# Side-chain swaps in a minibinder against a Pseudonocardiaceae ribonuclease domain-containing protein

Target sequence: MALSDLSADARQTVSDAQDGASGETYENREGVLPECEDGHYQLFHVGSQDRVIAGGDGEIYYTPDLYETFQAVDLDS

Starting binder sequence: SAADVALAESLNEADVEAILDEARRFIEEVLSRSSDPEIRRNAYRLRRAVLAFESSRDYMVGPKILRVMEEIRELIAQ

Here is the predicted structure of the unmutated complex.
Amino acid sequence: MALSDLSADARQTVSDAQDGASGETYENREGVLPECEDGHYQLFHVGSQDRVIAGGDGEIYYTPDLYETFQAVDLDS
Amino acid sequence: SAADVALAESLNEADVEAILDEARRFIEEVLSRSSDPEIRRNAYRLRRAVLAFESSRDYMVGPKILRVMEEIRELIAQ
Repeated sequence: MALSDLSADARQTVSDAQDGASGETYENREGVLPECEDGHYQLFHVGSQDRVIAGGDGEIYYTPDLYETFQAVDLDS
Repeated sequence: SAADVALAESLNEADVEAILDEARRFIEEVLSRSSDPEIRRNAYRLRRAVLAFESSRDYMVGPKILRVMEEIRELIAQ
């Protein structure tokens, strides 16, 4: 999905994560994201249903539905 | 929903552990007793919700777990 497809609050959350804000650990026990070392993924709250997940290499994933589906966010858009 | 937010905010750690314990037992029971593909698909969906909670510690997943269990009960009752 494009960065411009996100709400203003979700885009701000992505910006905060890119600027080094600390989230909560996301362990990826479902294996829905690429497999990485412990502590690679950080979780950020946006609204009641949506979340941003930031990877340690700068990857951004978005879920609108409390972890049921994920989309990678295209940061070049 | 506002109802889901209110419920999640009211949960303590013991409440969440009870929801997870119930969900784990329910998944096992459903998968052992049903060969219906739709029922089984939703049991796996419920299992992924349990794993999502374990990955995130996000109490908003509590209301979702309860809702998916109720959906499965409705499918069984058909």

The target is a ribonuclease domain-containing protein from Pseudonocardiaceae, and the sequence shown may be a single domain of it. The site consists mostly of loops, spanning E24 to E30, S48 to Q49 and D65 to E68, with L43, H45 and R51 contributed by strands.

The binder, a helical protein of 78 residues, meets this site through helices 3 and 4 and the loop between them. Each variant is made from, and compared with, the parent sequence, meaning the best design up to that point. All structures and effects on binding described here come from computation, and none from experiment.

## 1. L51Y

With L51Y, the modelled interface deteriorates. Binder L51, in helix 3, rests against target E30, and the tyrosine does the same. The contacts therefore leave the loss unexplained, although a rigid aromatic ring may fit this spot less comfortably than leucine.

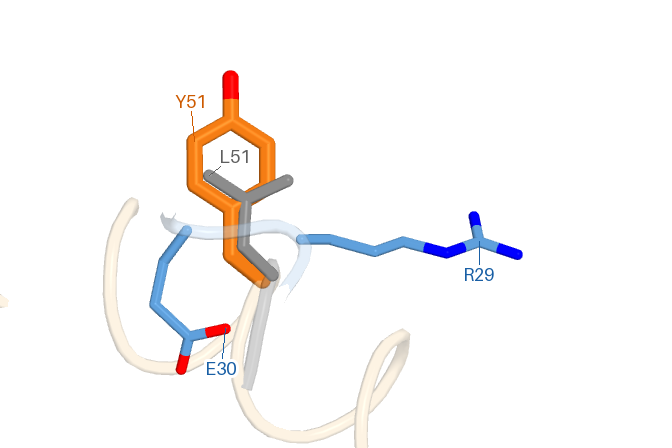
L51Y beside target R29 and E30, with the old side chain in gray, the new one in orange and target residues in blue. Only one of the repeated predictions is pictured each time, with dashes for its possible hydrogen bonds; some don't hold up in repeat predictions, and the text doesn't count them.

## 2. V5T/M60S

The V5T/M60S variant is far less likely to bind, by the model. In the parent sequence, M60 of helix 4 lies against target S48 and L66, while V5 of helix 1 only grazes S48. The variant cannot be placed reliably on the target. Serine probably lacks the reach and nonpolar surface to replace methionine, but its effect is not separated from that of V5T.

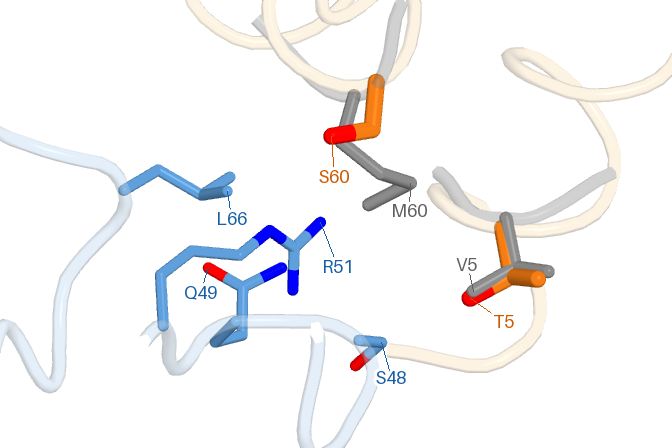
M60S and V5T superimposed on the parent's pose, near target S48, Q49, R51 and L66.

## 3. E54D/M60Q

Pairing E54D with M60Q worsens the modelled interface. In helix 3, the shorter D54 still touches target R29 but loses the salt bridge that glutamate made. Binder Q60 keeps its contact with target L66 and gives up S48. A polar amide may be a poor substitute for methionine beside a leucine, though either swap could be responsible.

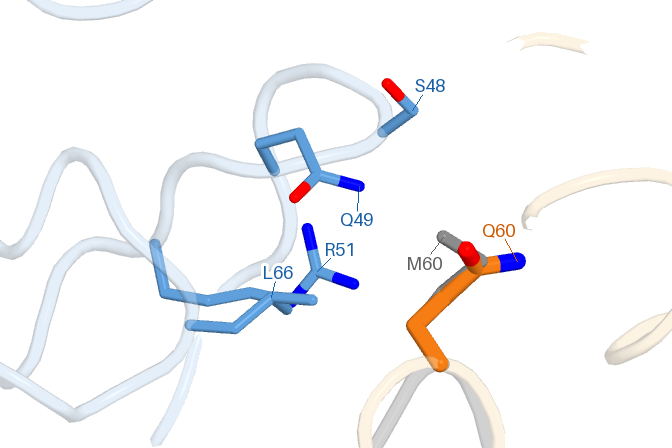
M60Q with target S48, Q49, R51 and L66.

## 4. R45Y/A52R/S55N

The modelled interface deteriorates sharply under R45Y/A52R/S55N. No dependable pose emerges, so only the old contacts of these helix 3 residues offer clues. Binder R45 forms a salt bridge with target E68, and A52 sits against target Y67. Binder S55 nestles against target Y26 and E27, with hydrogen bonds to the backbone of E27, N28 and R29, as well as to E30. Enlarging the small residues may crowd the interface just as the salt bridge is removed.

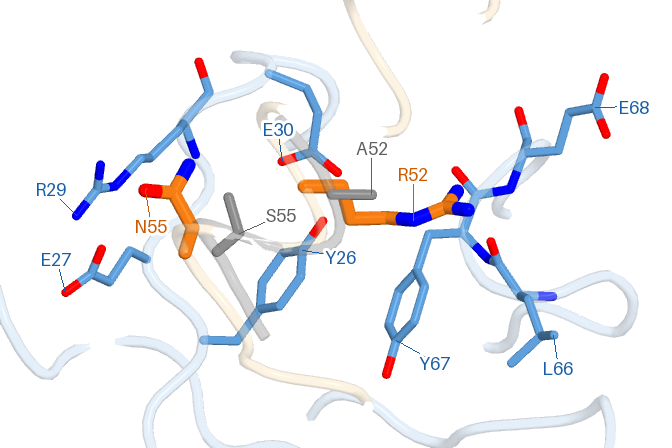
S55N and A52R overlaid on the parent's pose, among target residues including Y26, E27, E30 and Y67.

## 5. R45E/L51Y/A52Q

By the model, R45E/L51Y/A52Q makes binding much less likely. The variant's placement is uncertain. In the parent's geometry, binder E45 would face target E68 with a like charge, and Q52 would need more room against target Y67 than alanine does. Either could add to the penalty already seen for L51Y beside target E30.

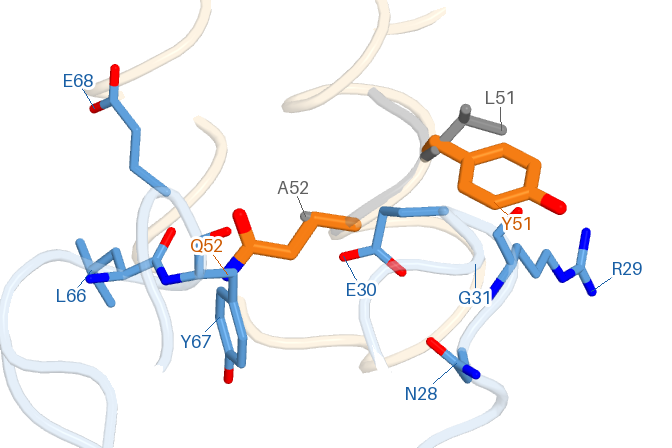
L51Y and A52Q mapped onto the parent's pose, with target N28 to G31 and L66 to E68.

## 6. R45Y/S55E

R45Y/S55E causes a large deterioration in the modelled interface. Again the new contacts cannot be assigned. Tyrosine lacks the charge to pair with target E68, and glutamate at binder position 55 would push a longer, acidic side chain toward target E27 and E30. Serine plausibly suits this loop because it is small and polar, but both its replacements come with R45Y, so the causes remain entangled.

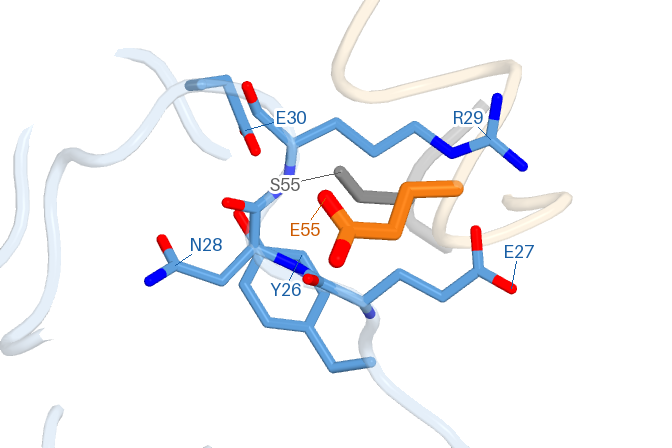
S55E superimposed on the parent's pose, alongside target Y26 to E30.

## 7. L51D/G62L

The model rates L51D/G62L less likely to bind. Binder D51 only brushes target R29 and E30, whereas leucine packed against E30. Position 62, in helix 4, has no lasting target contact before or after. Lost packing and an acid near E30 may outweigh a new contact between binder S55 and target R29, although G62L could also contribute.

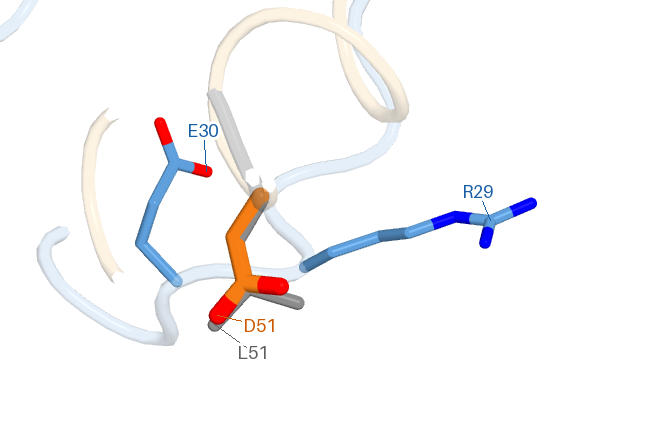
L51D next to target R29 and E30.

## 8. K64L

With K64L, the modelled interface improves, and this variant becomes the parent sequence. The helix 4 lysine made hydrogen bonds to the backbone of target D65 and L66, and both packed and formed a salt bridge with E68. Leucine retains only the packing against E68. One interpretation is that the lysine's polar bonds do not repay the cost of stripping water from its charge, a cost leucine avoids.

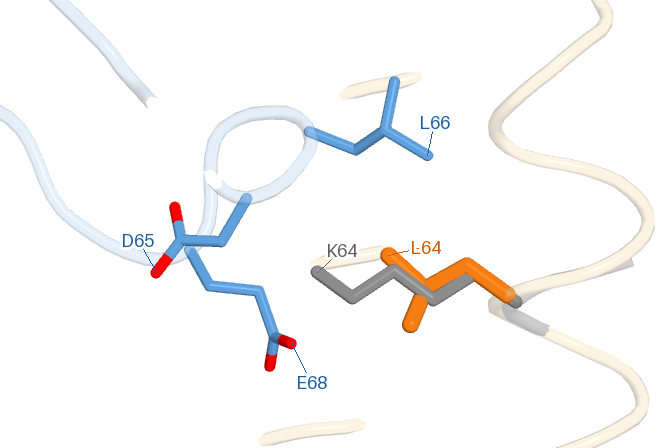
K64L with target D65, L66 and E68.

## 9. R45K/R48L/E54H

Binding becomes far less likely, by the model, with R45K/R48L/E54H. In the parent's helix 3, R45 and E54 form salt bridges with target E68 and R29 respectively, and R48 lightly touches target E30. The variant has no trustworthy pose. Keeping a positive charge at position 45 is evidently not enough in this combination, but the loss cannot be traced to one swap.

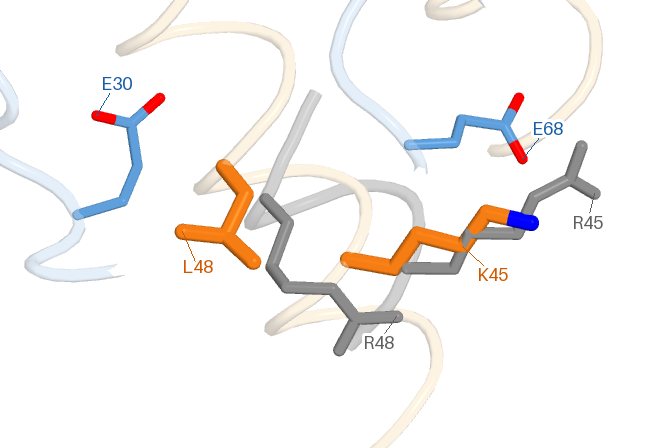
R48L and R45K with target E30 and E68.

## 10. P37S/L51A/L64K

Under P37S/L51A/L64K, the modelled interface deteriorates greatly. The restored binder K64 regains its salt bridge with target E68 and its hydrogen bond to the D65 backbone. Binder A51 still meets target E30, with a smaller side chain, and position 37 in helix 3 has no stable target contact either way. Undoing K64L probably explains part of the decline, and trimming L51 may add to it.

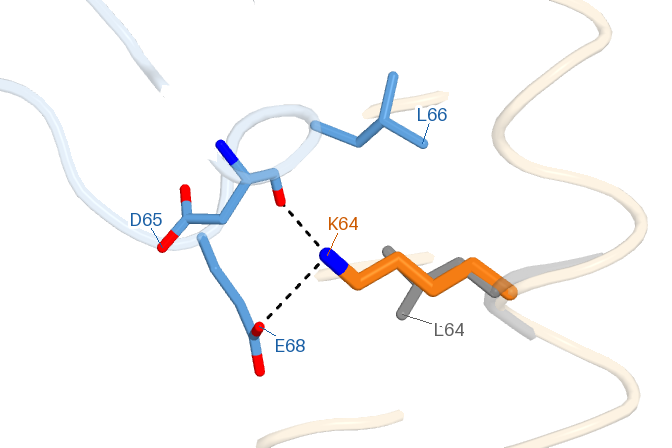
L64K beside target D65, L66 and E68.

## 11. V16A/A49L

V16A/A49L is more likely to bind, by the model, and both swaps join K64L in the parent sequence. In helix 3, L49 reaches target E68, where alanine made no lasting contact. Binder L51 also gains packing against target R29, and L64 against target L66. Position 16, in helix 2, stays out of steady contact. The leucine's added surface is thus the likelier cause, though it is not tested alone.

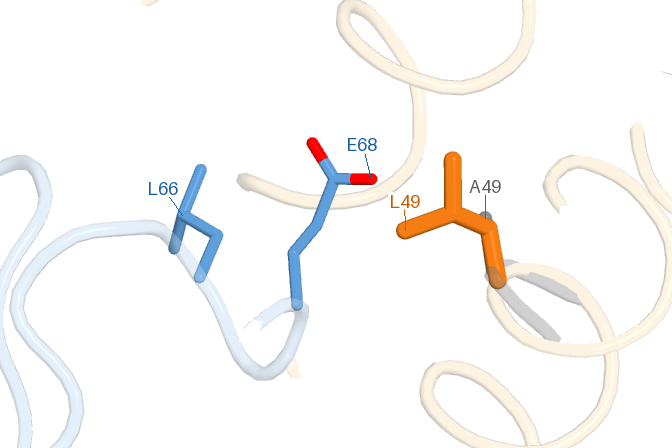
A49L with target L66 and E68.

## 12. R67K

R67K leaves the modelled interface about as good as before and is not retained. Neither basic residue at this helix 4 position engages the target consistently. The contact between binder L51 and target R29 disappears at no evident cost.

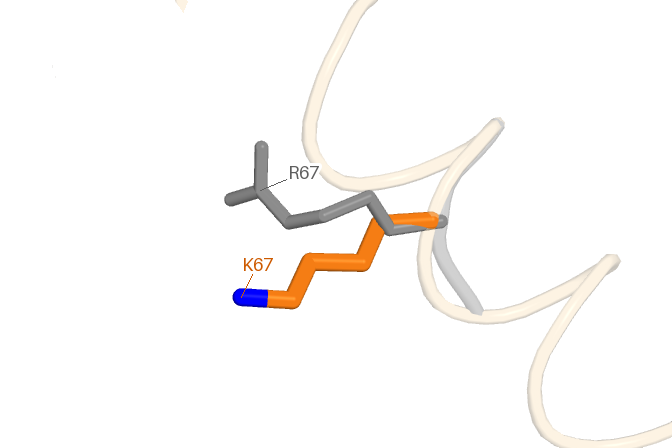
R67K on the binder, with no target residue near enough to draw.

## 13. L49I/L51V

Introducing L49I/L51V makes the modelled interface deteriorate. Binder I49 still touches target E68, and V51 still touches target R29 and E30, so the contacts give no explanation. Both new residues branch at the beta carbon, which generally suits a helix less well than leucine and may alter the fit.

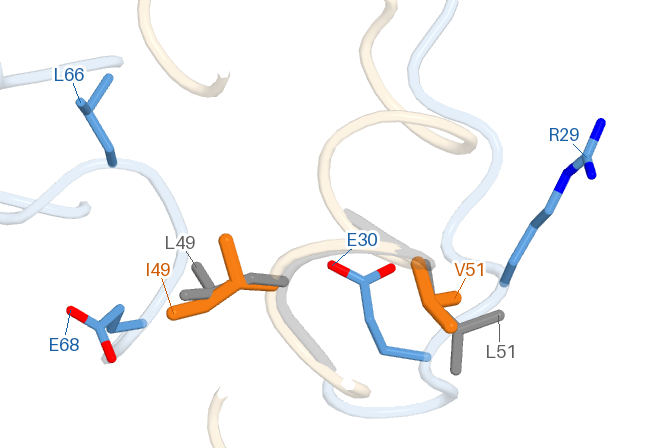
L51V and L49I with target R29, E30, L66 and E68.

## 14. E28R

By the model, the E28R variant is about as likely to bind as the parent sequence, which stays in place. Binder position 28 lies in helix 2 and makes no persistent target contact with either charge, which probably explains why the reversal is tolerated.

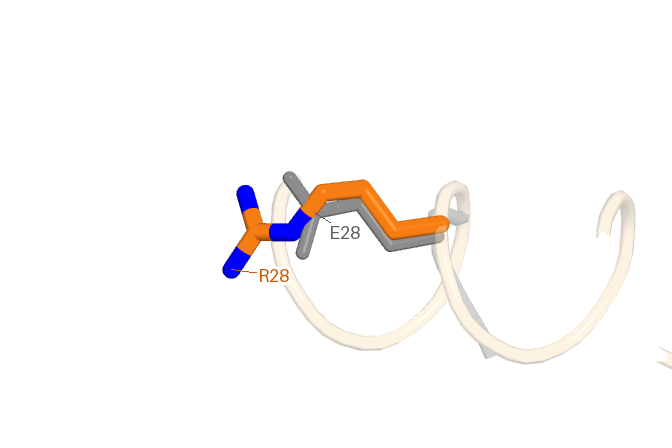
E28R on the binder, with no target residue within drawing range.

## 15. E54Y

The modelled interface holds level with E54Y, and the parent sequence is kept. Tyrosine gives up the salt bridge to target R29 but still lies against that residue, while binder L51 loses its own R29 contact. Aromatic rings can pack favorably on arginine, which may compensate for the missing charge pair.

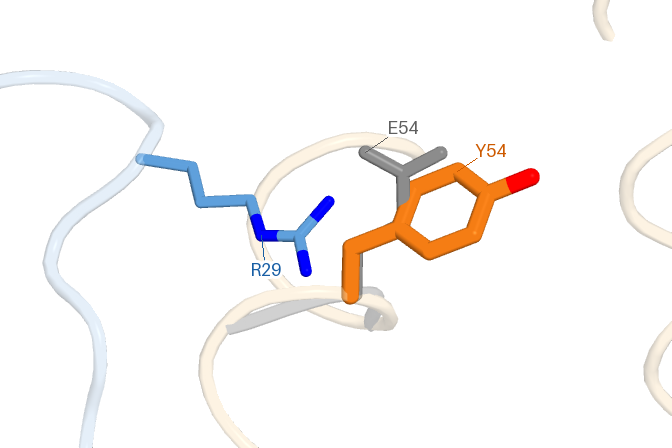
E54Y beside target R29.

## 16. D21E/E54Y/G62I

With D21E/E54Y/G62I, the modelled interface improves, and all three swaps are kept. Binder Y54 again rests on target R29 without a salt bridge, and L51 again loses that contact. Binder R57, in the loop, now approaches R29, a pairing of like charges that is unlikely to help. Neither E21 in helix 2 nor I62 in helix 4 touches the target steadily, so the contacts do not explain the gain. Since E54Y alone is neutral, one or both of these swaps appear to matter, perhaps because replacing glycine steadies helix 4.

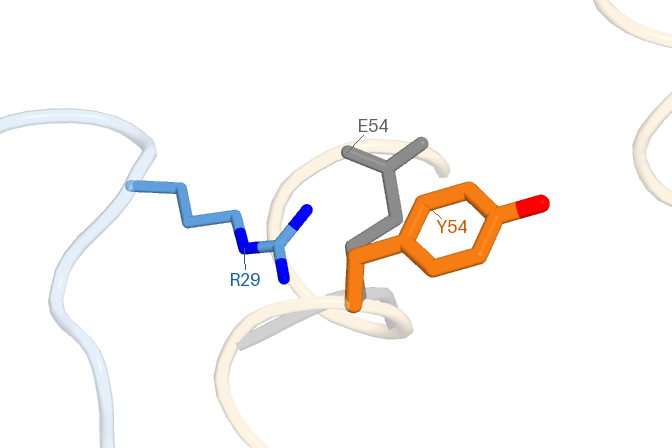
The E54Y swap of this variant, with target R29.

## The resulting design and what the target favors

The best design is variant 16, which carries V16A/D21E/A49L/E54Y/G62I/K64L. By the model it is far more likely to bind than the starting design, and its interface is predicted with confidence.

Final binder sequence: SAADVALAESLNEADAEAILEEARRFIEEVLSRSSDPEIRRNAYRLRRLVLAFYSSRDYMVIPLILRVMEEIRELIAQ

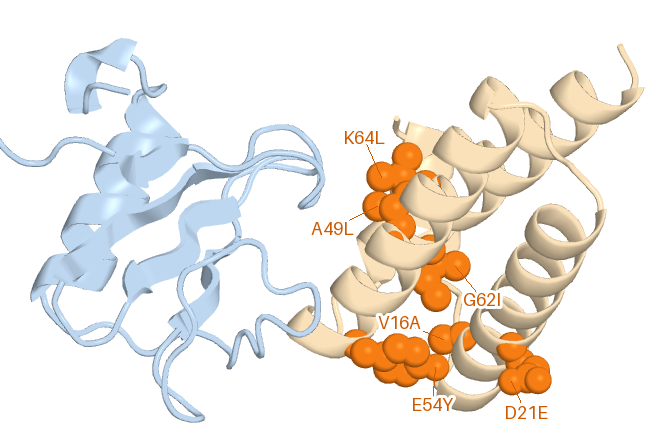
The whole final complex, with the target in pale blue, the binder in pale orange and side chains that differ from the start as orange spheres.

The predictions favor keeping small residues where helix 3 meets the target's tyrosines: binder A52 against Y67, S56 against Y26 and Y67, and S55 against Y26, hydrogen bonded along the E27 to E30 loop. Binder D58 pairs with target R51 and, like V61, contacts Y67. The case for S56, D58 and V61 rests on modelled contacts alone, as they are never swapped.

Around this center, the predictions favor nonpolar side chains with some reach: leucines at binder positions 49 and 64 against target E68, leucine at 51 against E30, and methionine at 60 against S48 and L66. Binder R45 keeps a salt bridge to target E68, while position 54 accepts glutamate or tyrosine opposite target R29. E21 and I62 are best kept together with Y54, though their role is unclear.

Single swaps argue against tyrosine at 51 and lysine at 64, despite the lysine's polar bonds. With less certainty, because the evidence comes from combined swaps, the predictions also disfavor replacing R45, enlarging A52 or S55, shortening L51, placing isoleucine at 49 and making position 60 polar.